Interviewer: How does a small protein cover a site where greasy side chains on strands lie among polar and charged neighbors? Our target is the protein ApaG from Bordetella parapertussis: MSNRERPVKPYDLTVSVTPRYVPEQSDPSQQQYVFAYTVRITNTGSHPAQVISRHWIITDGEERVQEVRGLGVVGQQPLLAPGETFEYTSGCPLPTPIGTMRGTYHCVGENGIPFEVPIAEFLLAMPRTLH

We start with this 74-residue minibinder: MKKVFITFELLVRNSSTGDYVEIDGKTYYYEEQEIPVLSEKMLDAIKNLIREMVEEQFGDKIVKFKLKVEEVEN

Designer: Its first helix lies across target I52, L71 and V108, while its third strand meets target Q50, Q77 and L79. All structures and binding outcomes here are computed, not measured.

Interviewer: What happens with the binder swaps I35->T, M42->V and I50->W?

Designer: The model rates this mutant less likely to bind than the start. Originally these positions touch target Q77, Q50 and L71, respectively. The mutant has no reliable pose, so I cannot trace the cause.

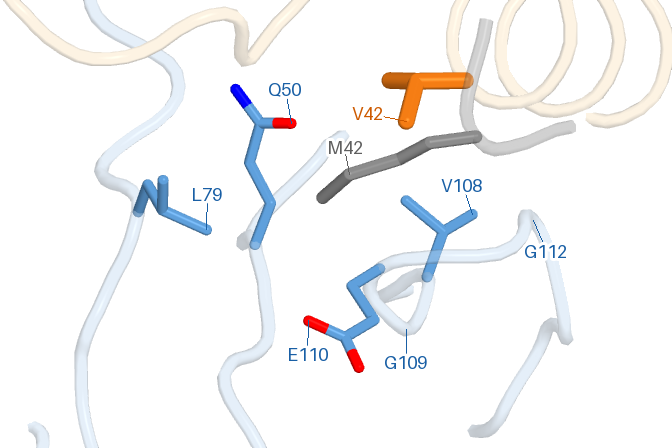
M42->V, old side chain gray and new orange, with target residues including Q50, V108 and E110 in blue. The close-ups each come from a single predicted structure, whose polar contacts are dashed; the description keeps to bonds found in a majority of the models.

Interviewer: And T7->I, in the first strand?

Designer: Binding is predicted to be slightly more likely, making this the running best. Neither side chain steadily touches the target, so contacts don't explain it.

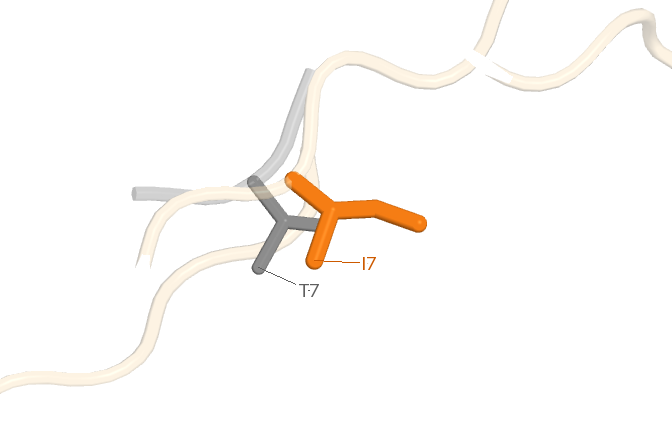
T7->I, with no target residue close enough to draw.

Interviewer: What about Q33->K, in the third strand?

Designer: Far less likely to bind, by the model. Glutamine rests against target L71 and hydrogen-bonds to Q77. With lysine, no dependable pose emerges; perhaps its charge suits this spot poorly.

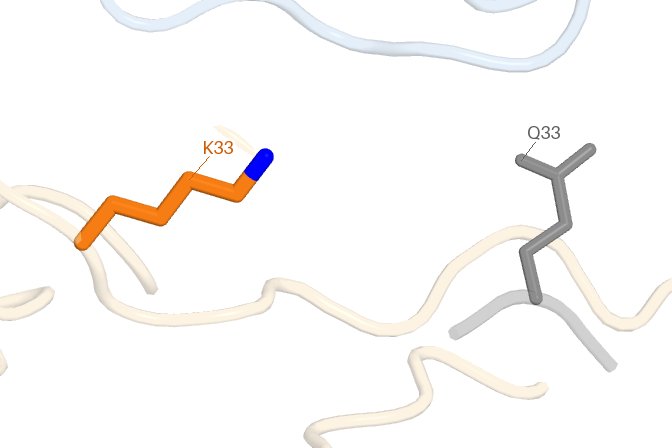
Q33->K, with the old binder overlaid on the new pose and no target residue nearby.

Interviewer: Suppose the helix takes I46->L.

Designer: The model makes binding less likely. Isoleucine touches target I52 and V108, while leucine keeps only I52, and contacts shift elsewhere. The two are the same size, so branching probably matters.

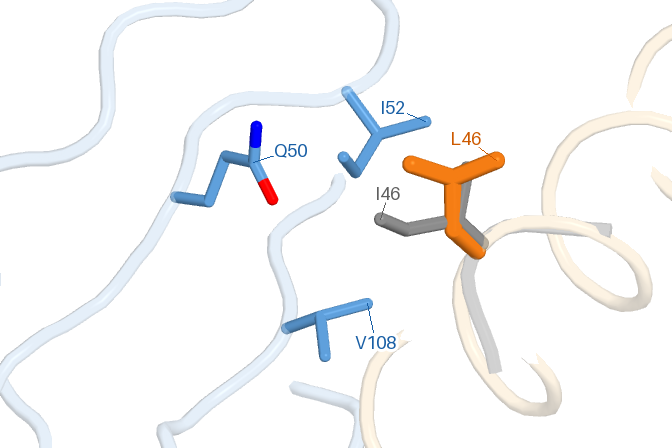
I46->L beside target Q50, I52 and V108.

Interviewer: How do Y29->P, A45->G and E56->K fare?

Designer: This mutant is predicted more likely to bind and becomes the running best. The loop proline grazes target L71, where tyrosine had no steady contact. In the helix, glycine loosens contact with target V108 and G112, and lysine gives up a salt bridge to target R69. Binder L49 newly reaches target P114, so the helix may settle differently, but no swap earns individual credit.

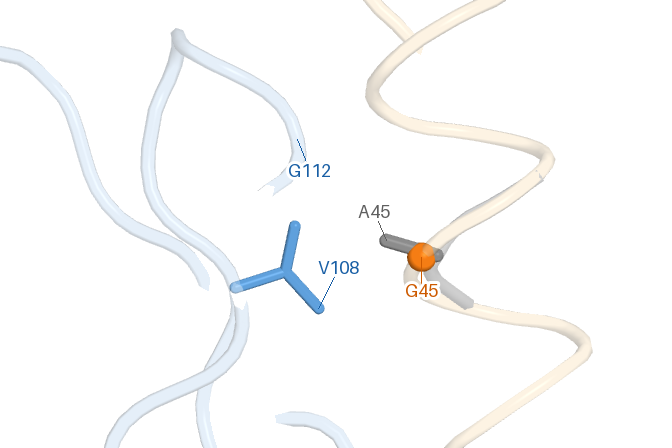
A45->G beside target V108 and G112.

Interviewer: And D19->E, in the second strand?

Designer: Less likely to bind, the model says. Neither residue holds a target contact, and binder D24 actually gains some, including a salt bridge to target R54. The loss is unexplained.

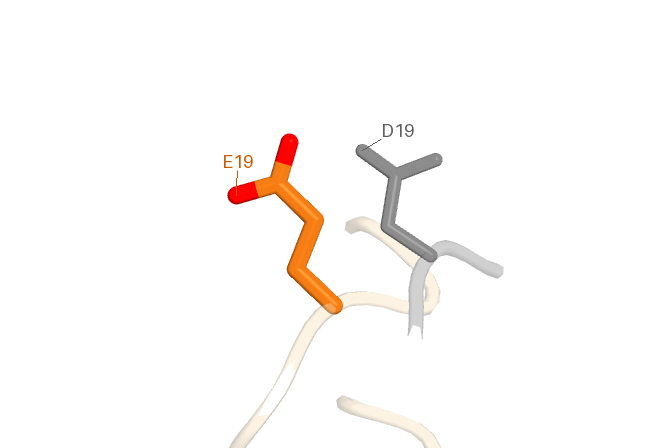
D19->E, with the old binder overlaid on the new pose and no target residue nearby.

Interviewer: What of Q33->A, D44->E and Q57->E?

Designer: Probably less likely to bind, by the model. Alanine loses the hydrogen bond to target Q77 and most contact with G75. In the helix, position 44 still lacks a steady partner, and 57 still just brushes target R69. Binder P29 gains a backbone hydrogen bond to target L71, but the running best stays.

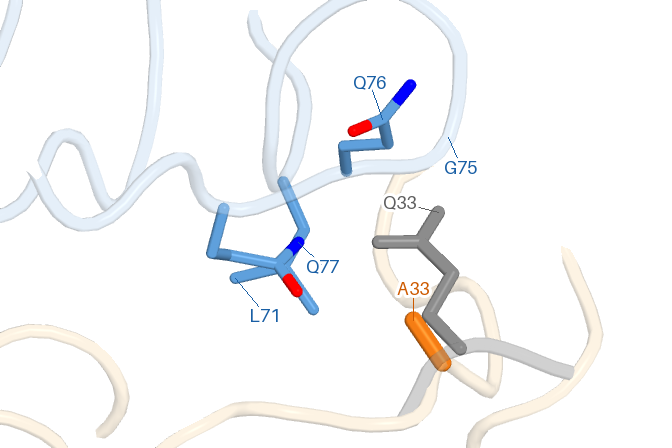
Q33->A beside target L71, G75 and Q77.

Interviewer: Take L49->A, M53->I and K56->E, all in the helix.

Designer: Predicted binding becomes far less likely. Binder L49 spans target I52, H106, C107, V108 and P114, binder M53 covers target G70 and L71, and the lysine skims target R69. The mutant cannot be placed confidently, plausibly because it loses too much nonpolar surface.

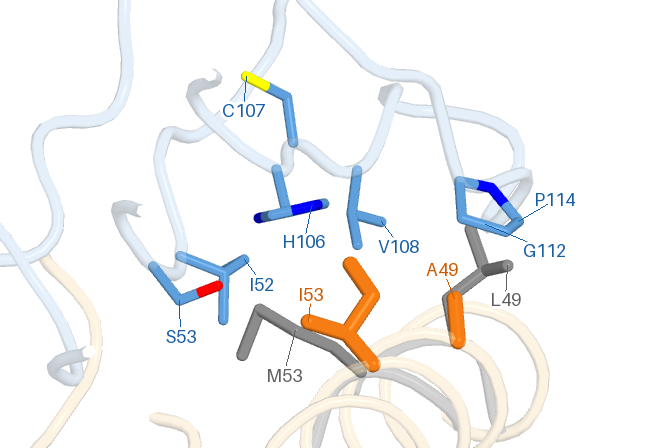
L49->A and M53->I near target I52, H106 and V108, with the old binder overlaid on the new pose.

Interviewer: What about P29->Y, M42->T and G45->Y?

Designer: The model finds that far less likely to bind, with no trustworthy pose. Beforehand, proline grazes target L71, methionine meets target Q50, V108 and E110, and glycine sits by target V108 and G112. A ring replacing that glycine might crowd the helix away.

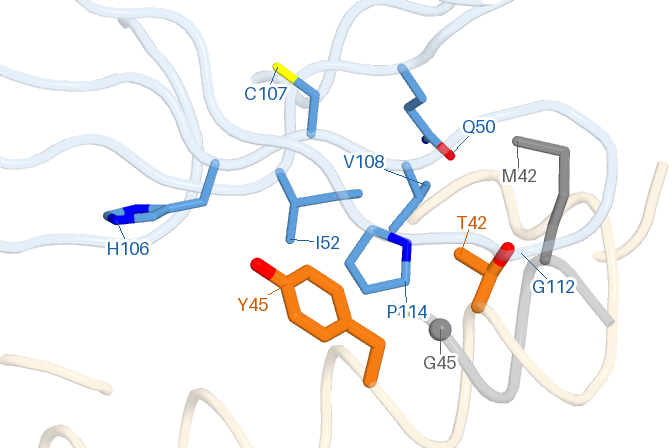
M42->T and G45->Y near target Q50, V108 and G112.

Interviewer: And Q33->A, L49->V and E71->D?

Designer: More likely to bind, by the model, so all three join the running best. Valine keeps target I52, H106 and P114 while releasing C107 and V108, and binder M53 gains target S53. Alanine again drops the hydrogen bond to target Q77, which therefore seems dispensable. Position 71, in the fourth strand, has no steady contact either way. Valine may seat the helix better, though its effect isn't isolated.

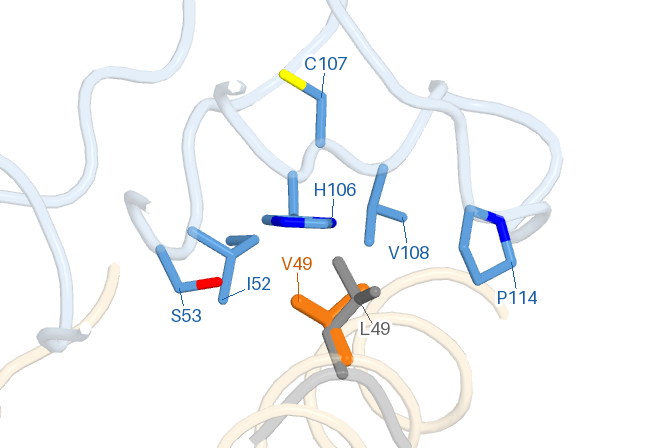
L49->V beside target I52, H106 and P114.

Interviewer: How about R13->K, T27->E and Q57->E?

Designer: Binding is about as likely as before in the model, so the running best stands. Strand position 13 and loop position 27 have no steady target partner, and 57 remains at the fringe of target R69.

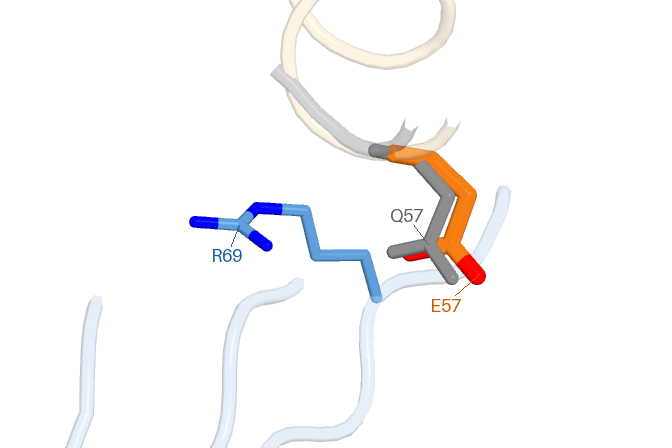
Q57->E beside target R69.

Interviewer: What comes of L38->I, M42->A and V49->A?

Designer: A mutant predicted less likely to bind. Loop position 38 shifts from target L79 to E110, position 42 loses target Q50, and 49 keeps only target I52. The alanines probably leave the surface undercovered, despite new polar contacts elsewhere.

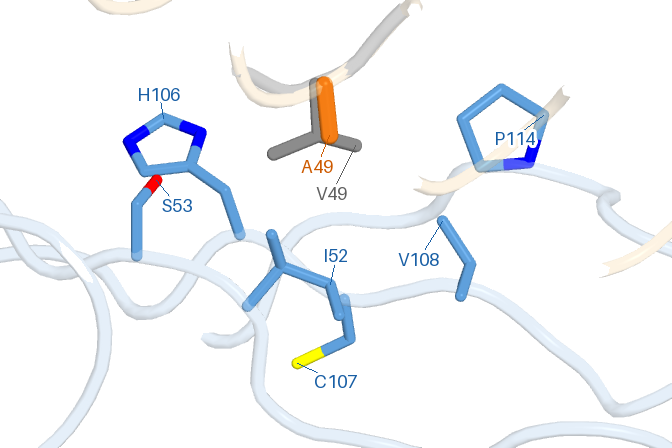
V49->A beside target I52, H106 and P114.

Interviewer: And A33->S, K41->S and K56->G?

Designer: By the model, binding is less likely. Serine 33 hydrogen-bonds to target Q77, and helix position 41 trades contact with target N111 for a hydrogen bond to the E110 backbone. Glycine nearly lets go of target R69. Binder P36 and I50 also lose packing, which may outweigh the new bonds.

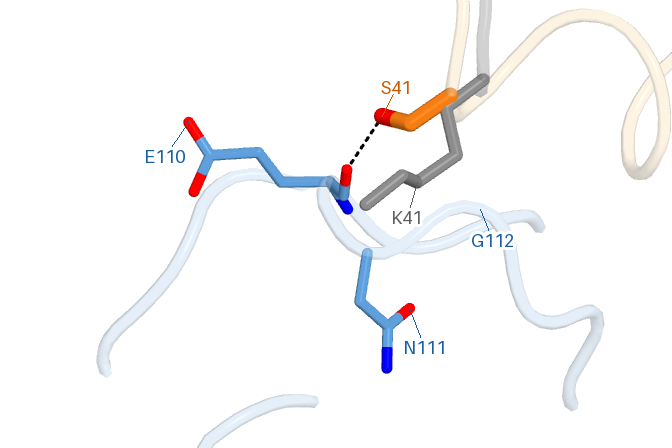
K41->S beside target E110, N111 and G112.

Interviewer: What about A33->L, I35->S and M53->Q?

Designer: The model judges it less likely to bind. Leucine adds packing against target L71 and Q77, while serine trades packing for hydrogen bonds to target Q50 and Q77. Glutamine leaves target S53, G70 and L71 to touch H106 and hydrogen-bond with R69. Polar contacts may again be a poor substitute.

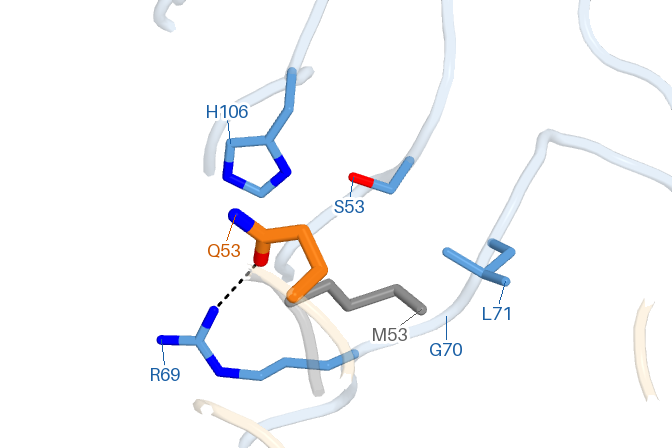
M53->Q among target S53, R69, G70, L71 and H106.

Interviewer: Which design is best overall?

Designer: The one carrying T7->I, Y29->P, Q33->A, A45->G, L49->V, E56->K and E71->D. It is predicted far more likely to bind than the start, with moderate confidence in its interface: MKKVFIIFELLVRNSSTGDYVEIDGKTYPYEEAEIPVLSEKMLDGIKNVIREMVEKQFGDKIVKFKLKVEDVEN

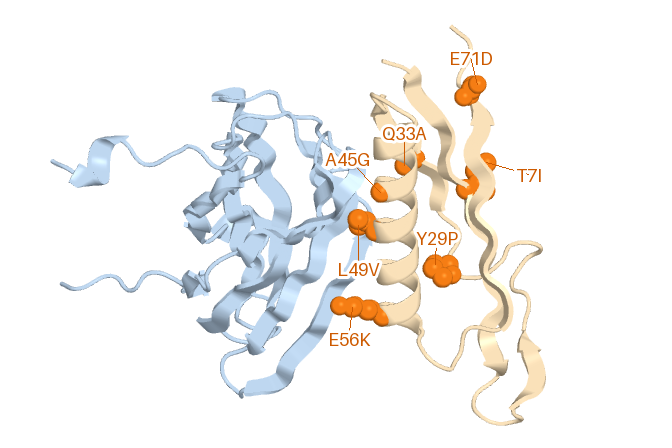
The final complex, target pale blue and binder pale orange, with changed side chains as orange spheres.

Interviewer: So what does this target want?

Designer: The predictions favor a nonpolar helix face: isoleucine at binder 46 over target I52 and V108, a medium side chain such as valine at 49 against target H106 and P114, isoleucine at 50, and long methionines at 42 and 53 reaching target Q50 and L71. Alongside, binder I35, P36 and L38 cover target Q77 and L79, with a backbone hydrogen bond to target Q50.

They also favor keeping binder position 45 small, and avoiding lysine at 33, leucine at 46, alanine at 49, shorter residues at 42, and trading packing for polar contacts. Only the first two warnings rest on single swaps; the rest are inferred from combinations.